# Fitting a minibinder to ribosomal protein bL25

How does a small protein grip a surface where exposed strand backbone, hydrophobic side chains and charged groups lie side by side? Each polar group it buries gives up water and needs a new partner. That is the problem posed by large ribosomal subunit protein bL25 from Chloroflexota. All structures and shifts in binding here are computed predictions, not laboratory observations.

The target sequence: MSKTYTLAANPRTVTGKKVGQIRRQGLVPAVIYGAKVQPTHLQIAYRDLETTLLKAGGTHLIDVNVDGAVQTVLARSVQRDVLKGTIIHVDFLAIDKSTKITTEVPLHFVGESPAVAARMGVVQSDMQTIEIEALPMDLIDGVNVDVSGLTEVGSVVHVRELVLPSGVTARADADAVVVRIVPLRIISDIEETSSEEGASEPELVERKRGEDFED

The starting 66-residue minibinder: SGWYIKYDFFRARLYVTYGGRRYLFKNFRQEMFEELLEEWAGMSPEEARRFRRRMIEEERERQRRQ

The predicted pose of the binder on its target:
Amino acid sequence: MSKTYTLAANPRTVTGKKVGQIRRQGLVPAVIYGAKVQPTHLQIAYRDLETTLLKAGGTHLIDVNVDGAVQTVLARSVQRDVLKGTIIHVDFLAIDKSTKITTEVPLHFVGESPAVAARMGVVQSDMQTIEIEALPMDLIDGVNVDVSGLTEVGSVVHVRELVLPSGVTARADADAVVVRIVPLRIISDIEETSSEEGASEPELVERKRGEDFED
Amino acid sequence: SGWYIKYDFFRARLYVTYGGRRYLFKNFRQEMFEELLEEWAGMSPEEARRFRRRMIEEERERQRRQ
């Protein structure tokens, strides 16, 4: 159920250190890349880009119009300057509508577990996101995991039990646990469980900057 | 400058670059990223610095508990 947005863009030849000139004109540098296309360097009006990214996110198709030629893409990543709060660069992935792509989407736990409602246990989320594979037109924003069937402590949902729309497959181990009901015991013995609030946990990692400039 | 964020829509990951170091936040949902952007849009430079420091300190505390 993907909605397609449109975005006008112009080619650019300004790269490297001079890209600041583009931004001072109210434009944002961007790149379209993909396995079957040459990297295309673009500049896009800031407001149009910001509005489109808020609506499309990473799961809705964008038709980028470059001088009358349309290229269908997905937003791959967006980079912002923290102090200015402005978008400084966007990477777009050129889409072949007949080729499956892999994305990582959030898991939404829906419903109320009877075991939790009776205060017998709590929901422990083992996964907050899951990797899926689908054609671009079949992409989804997330996966709902119904916990209403988890009636007892020790109940689990495995990846194979997820309800996925037609055309979407999970790339995780089918036997992996998505969510479980753990006992409500002495609080000091229970680690904080991630339900809806534990979806993002920061980790300190050291990575080379070169990964930020892959085409 | 030394303060950038990059959100990877395909992997639900947020990268924060500060002082030549890069911090990775896994399982960072798009909704959380959008909320972060709205919060930052209202921040002064001083507020952004304090927020940045707090994020890093919270990550350090989390790593110590492991």

Each mutant is made from the best design so far, the template, and compared with it. Residues belong to the binder unless assigned to the target.

## 1. Arg29Thr and Glu31Arg

Q: Are Arg29Thr and Glu31Arg a gain-of-affinity pair?

A: Yes, predicted affinity improves greatly, and this mutant becomes the template. Loop residue 29 rests against target Pro106 before and after. In the first helix, Glu31 grazes target His108, whereas Arg31 has no lasting partner. The binder repositions, but these contacts do not explain the gain.

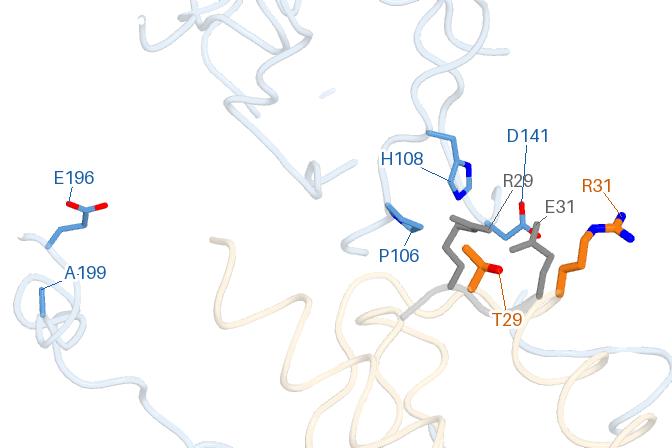
Arg29Thr and Glu31Arg near target Pro106 and His108, with old side chains gray, new ones orange and target residues blue. Dashes in these pictures mark polar contacts in a single prediction; the text follows the consensus of the predictions, so the two can differ.

## 2. Phe9His and Phe10Arg

Q: Would Phe9His with Phe10Arg be considered affinity-maturing?

A: No, it severely erodes predicted affinity. In the template's loop, Phe9 lies against target Gly57, Gly58 and Ala75 through Val78, while Phe10 meets target Leu74, Arg76, Leu93, Ile101 and Thr103. The mutant cannot be placed reliably. Polar replacements probably suit these partly hydrophobic patches poorly.

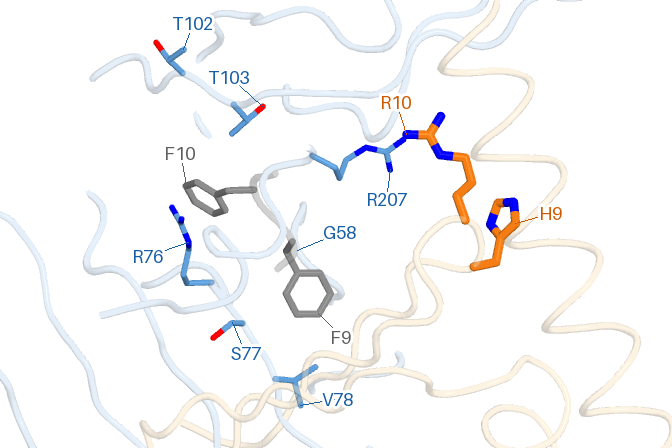
Phe9His and Phe10Arg, overlaid on the template's pose, near target Gly58, Arg76 and Thr103.

## 3. Tyr7Glu and Arg11Lys

Q: What's the likely effect of Tyr7Glu with Arg11Lys?

A: A large predicted loss in binding, with no dependable bound arrangement. Tyr7, in the first strand, forms a backbone hydrogen bond with target Val78; loop residue Arg11 only brushes target Arg76 and Glu104. Glutamate may support the strand less well, though neither change is tested alone.

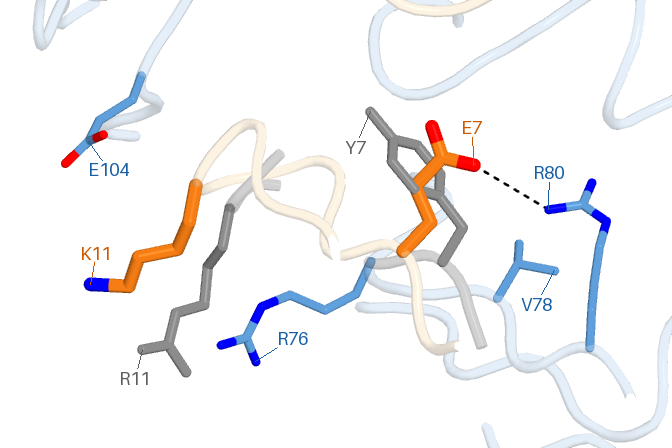
Tyr7Glu and Arg11Lys with target Arg76, Val78 and Glu104.

## 4. Phe10Val and Phe33Leu

Q: Do Phe10Val and Phe33Leu raise affinity?

A: No, modelled affinity falls sharply. Val10 keeps the backbone bond to target Glu104, but its packing shrinks to target Arg76 alone. In the first helix, Leu33 loses phenylalanine's contact with target Val78. Both replacements are hydrophobic, which suggests that size and shape matter too.

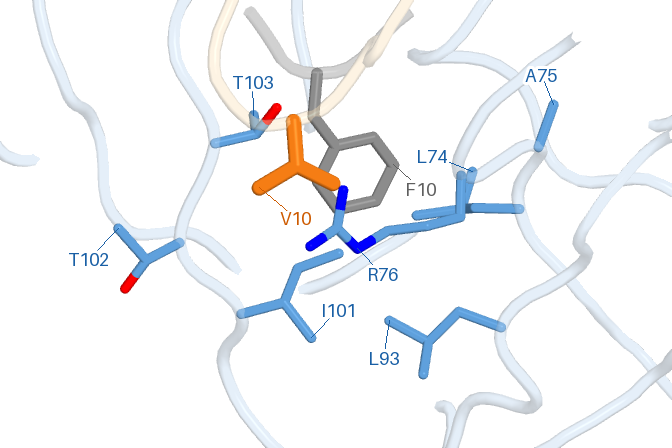
Phe10Val among target Leu74, Arg76, Leu93 and Ile101.

## 5. Tyr4Ala and Leu37Lys

Q: Would Tyr4Ala with Leu37Lys mature affinity?

A: No, computed affinity declines. Tyr4, in the first strand, leans on target Ile88, which alanine scarcely reaches. Helix residue 37 still lies against target Arg80, but now brings a positive charge beside it. Lost packing and repulsion could both contribute.

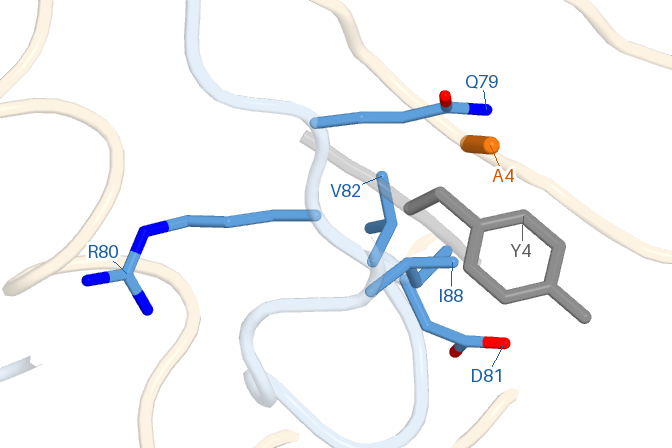
Tyr4Ala beside target Asp81 and Ile88.

## 6. Tyr7Leu and Phe33Lys

Q: What should we expect from Tyr7Leu with Phe33Lys?

A: A steep loss in predicted binding, and no convincing placement. Both original residues meet target Val78, Tyr7 through its backbone and Phe33 by packing. Lysine's charge is plausibly a poor neighbor for valine, and losing the tyrosine ring may add to the cost.

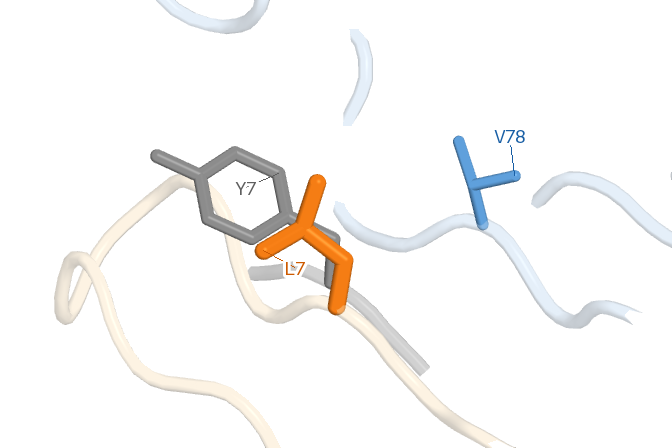
Tyr7Leu beside target Val78.

## 7. Leu24Ser and Glu34Pro

Q: Are Leu24Ser and Glu34Pro gain-of-affinity changes?

A: No, together they greatly reduce predicted affinity and leave the binder's position uncertain. Neither Leu24 in the third strand nor Glu34 in the first helix steadily touches the target. The damage may be to the fold, since proline disrupts helices and serine offers little hydrophobic surface.

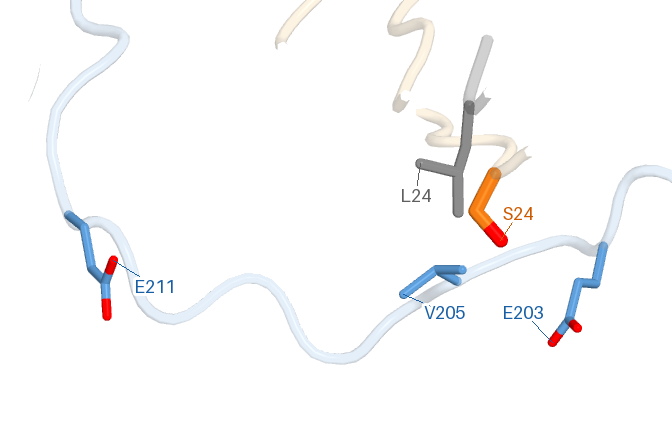
Leu24Ser with target Glu203, Val205 and Glu211.

## 8. Arg22Leu and Gln30Glu

Q: Would Arg22Leu with Gln30Glu count as affinity-maturing?

A: No, it erodes modelled affinity. Leu22 gives the third strand a new contact with target Glu211, but helix residue 30 loses its hydrogen bond to the backbone of target Gly58. Glutamine's amide can donate a hydrogen bond and glutamate's carboxylate cannot, which may account for the decline.

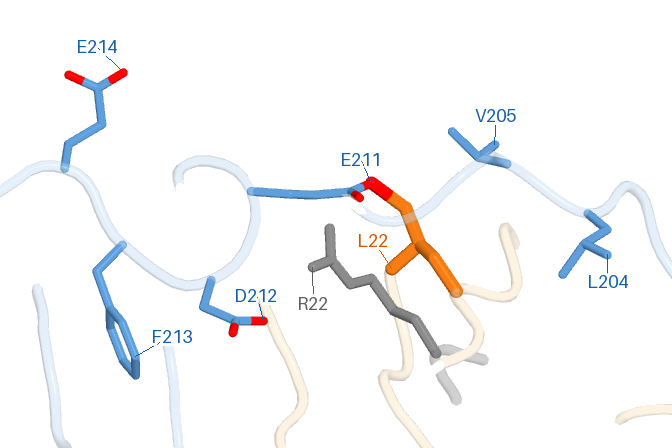
Arg22Leu near target Leu204, Glu211 and Phe213.

## 9. Phe10Ser and Arg13Glu

Q: What's the likely result of Phe10Ser with Arg13Glu?

A: A large drop in computed binding. Ser10 hydrogen-bonds to target Arg76 and, through backbone, to target Thr103 and Glu104, but the ring's packing is gone. Residue 13, in the second strand, has no steady target partner either way. The added polar bonds apparently cannot replace a buried ring.

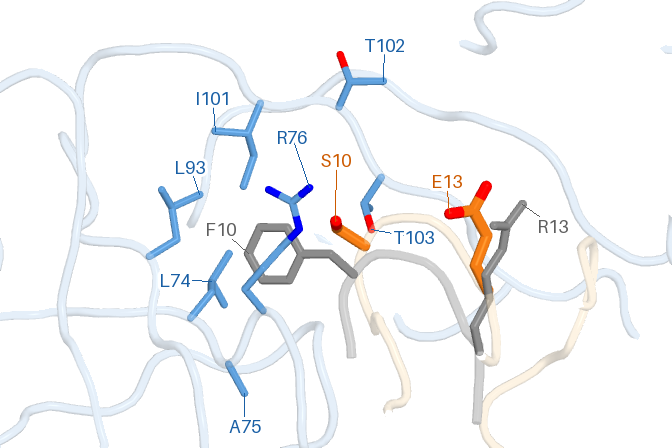
Phe10Ser and Arg13Glu with target Leu74, Arg76 and Thr103.

## 10. Arg11Gln and Asn27Tyr

Q: Does Arg11Gln with Asn27Tyr improve affinity?

A: No, predicted affinity is far lower, and no trustworthy complex emerges. Both loop residues touch only lightly in the template, Arg11 at target Arg76 and Glu104, and Asn27 at target Gln128 and Thr129. Such faint contacts leave the loss unexplained.

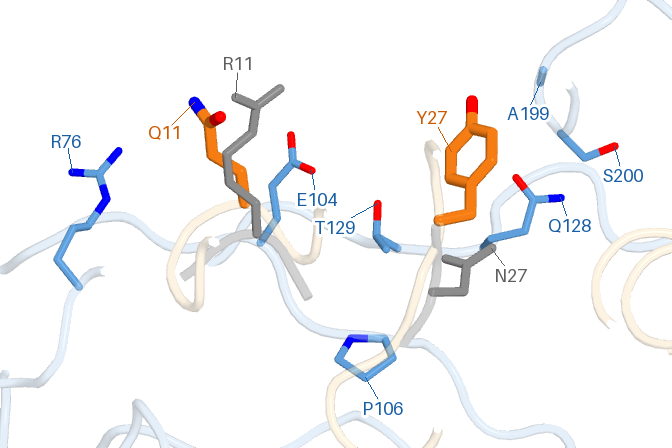
Arg11Gln and Asn27Tyr with target Arg76, Glu104, Gln128 and Thr129.

## 11. Ala48Arg and Arg52Ile

Q: Would Ala48Arg and Arg52Ile be an affinity-maturing pair?

A: Yes, predicted affinity rises substantially, and this mutant becomes the template. Neither position in the second helix has a steady target contact beforehand. Now Arg48 hydrogen-bonds to the backbone of target Val82 and Leu83 and rests against target Val82 and Gly85, while Ile52 also meets that valine.

As the binder shifts, Pro45 reaches target Leu83, Tyr4 reaches target Phe213, and Asn27 bonds to target Gln128. Enclosing the target's Val82 loop probably helps, though the credit belongs to the pair.

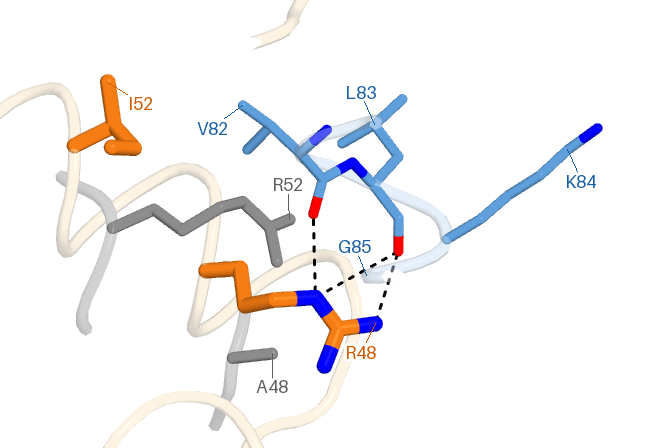
Ala48Arg and Arg52Ile beside target Val82 through Gly85.

## 12. Phe9Leu and Gln30Asn

Q: What are Phe9Leu and Gln30Asn likely to do?

A: They are predicted to weaken binding. Leu9 keeps the backbone bond to target Arg76 and some packing, but loses target Ala75 and Val78. Asn30, a methylene shorter than glutamine, loses target Gly57 and Gly58. Both seem to lack reach, and Phe33 also slips off target Val78.

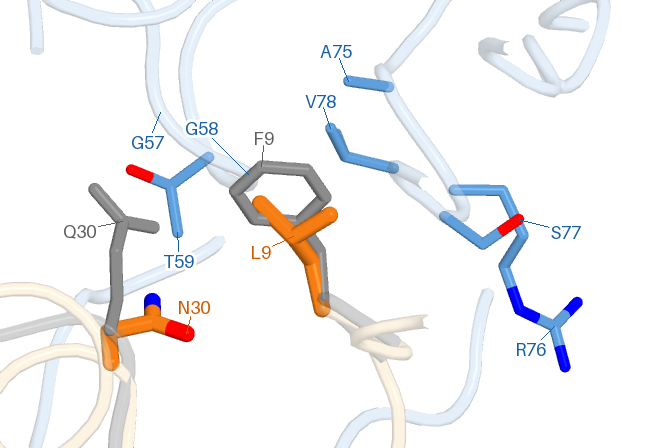
Phe9Leu and Gln30Asn with target Gly57, Gly58, Ala75 and Val78.

## 13. Tyr7Lys and Phe10Tyr

Q: Is Tyr7Lys with Phe10Tyr a gain-of-affinity combination?

A: No, modelled affinity drops steeply, with no reliable docking. Tyrosine keeps the ring at position 10, but its hydroxyl may fit poorly near target Leu74 and Leu93. Lysine in the pairing strand could equally be responsible.

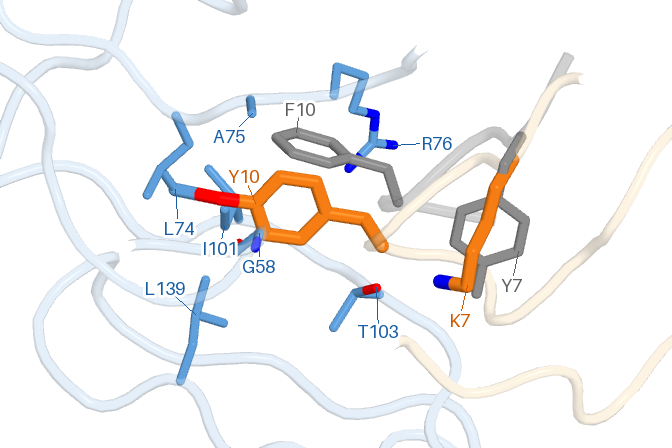
Tyr7Lys and Phe10Tyr with target Leu74, Arg76 and Thr103.

## 14. Glu39Arg and Trp40Met

Q: Would Glu39Arg with Trp40Met mature affinity?

A: No, predicted affinity stays about flat, so the template stands. In the first helix, residue 39 has no steady target contact in either form. Trp40 covers target Val82 and Gly85, whereas methionine just skims the valine. That packing appears dispensable in this pairing, perhaps because Trp3 picks up target Leu83.

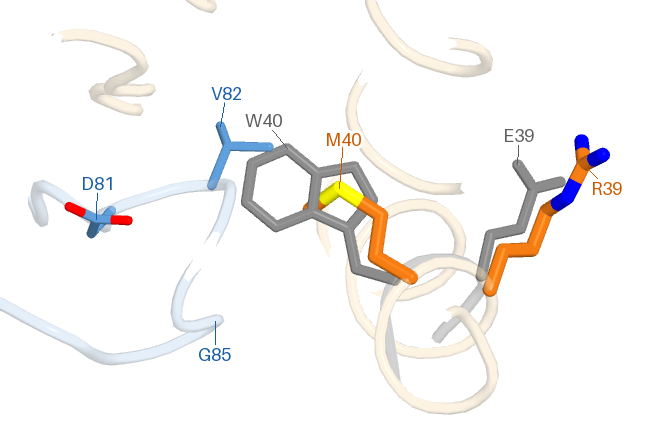
Glu39Arg and Trp40Met near target Asp81, Val82 and Gly85.

## 15. Tyr7Asn and Phe9Ala

Q: What's the likely effect of Tyr7Asn with Phe9Ala?

A: A major loss in predicted binding, leaving the bound geometry unresolved. Alanine's methyl is unlikely to fill Phe9's site beside target Gly58 and Val78. Asparagine also favors strands less than tyrosine does, so backbone pairing may suffer as well.

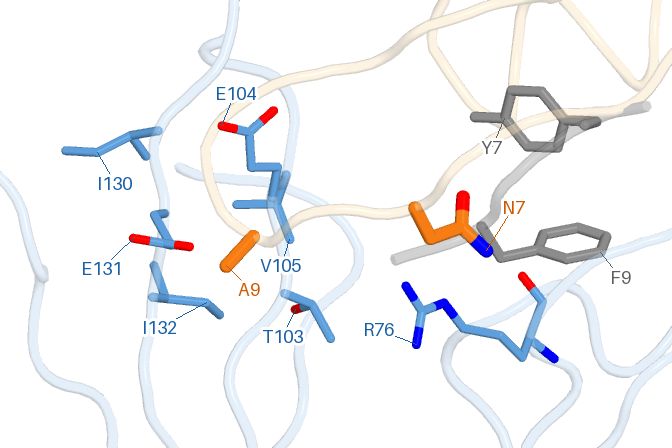
Tyr7Asn and Phe9Ala, overlaid on the template's pose, with target Arg76, Thr103 and Glu104.

## 16. Leu24Ala and Arg48Tyr

Q: Do Leu24Ala and Arg48Tyr bring a gain in affinity?

A: No, they reduce computed affinity. Ala24 gains packing and a backbone bond with target Glu203. Tyr48 still touches target Val82, but loses arginine's hydrogen bonds to that loop and its contact with target Gly85. Those losses may outweigh the gain, although trimming Leu24 could carry its own cost.

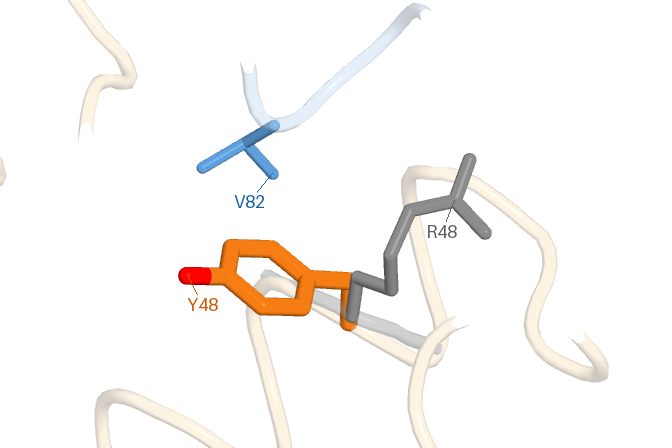
Arg48Tyr beside target Val82, with the template overlaid on the mutant's pose.

## What this target wants

The best design is mutant 11, which carries Arg29Thr, Glu31Arg, Ala48Arg and Arg52Ile. Its interface is confidently modelled, and its predicted binding is far better than the start's.

Its sequence: SGWYIKYDFFRARLYVTYGGRRYLFKNFTQRMFEELLEEWAGMSPEERRRFIRRMIEEERERQRRQ

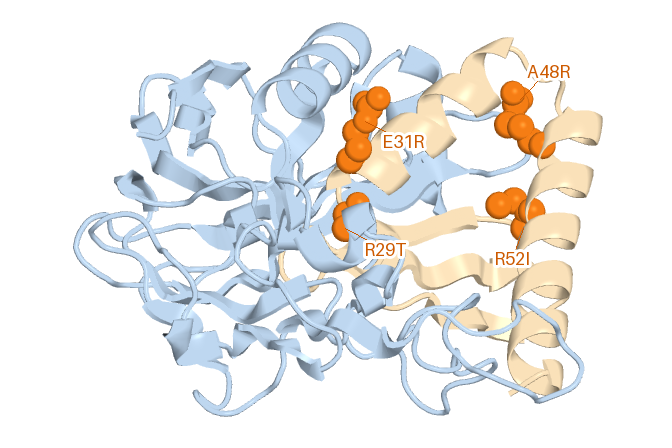
The final complex, with the target pale blue, the binder pale orange and side chains that differ from the start as orange spheres.

The predictions favor a binder whose Trp3, Ile5, Tyr7 and Phe9 pair backbones with target Val82, Arg80, Val78 and Arg76, respectively. They favor phenylalanine at both 9 and 10 for broad packing, Phe33 against target Val78, and Gln30 reaching the backbone of target Gly58. Keeping Tyr7 also looks wise, although its backbone contact does not explain why.

At the target's Val82 loop, they favor a long hydrogen-bond donor, Arg48, together with hydrophobic Ile52. Thr29 with Arg31 is preferred too, for no evident contact reason.

The models disfavor shrinking the central rings or making them polar, placing positive charge beside target Arg80, and putting proline in the first helix. Because every mutant carries two changes, each preference for a single residue remains an inference.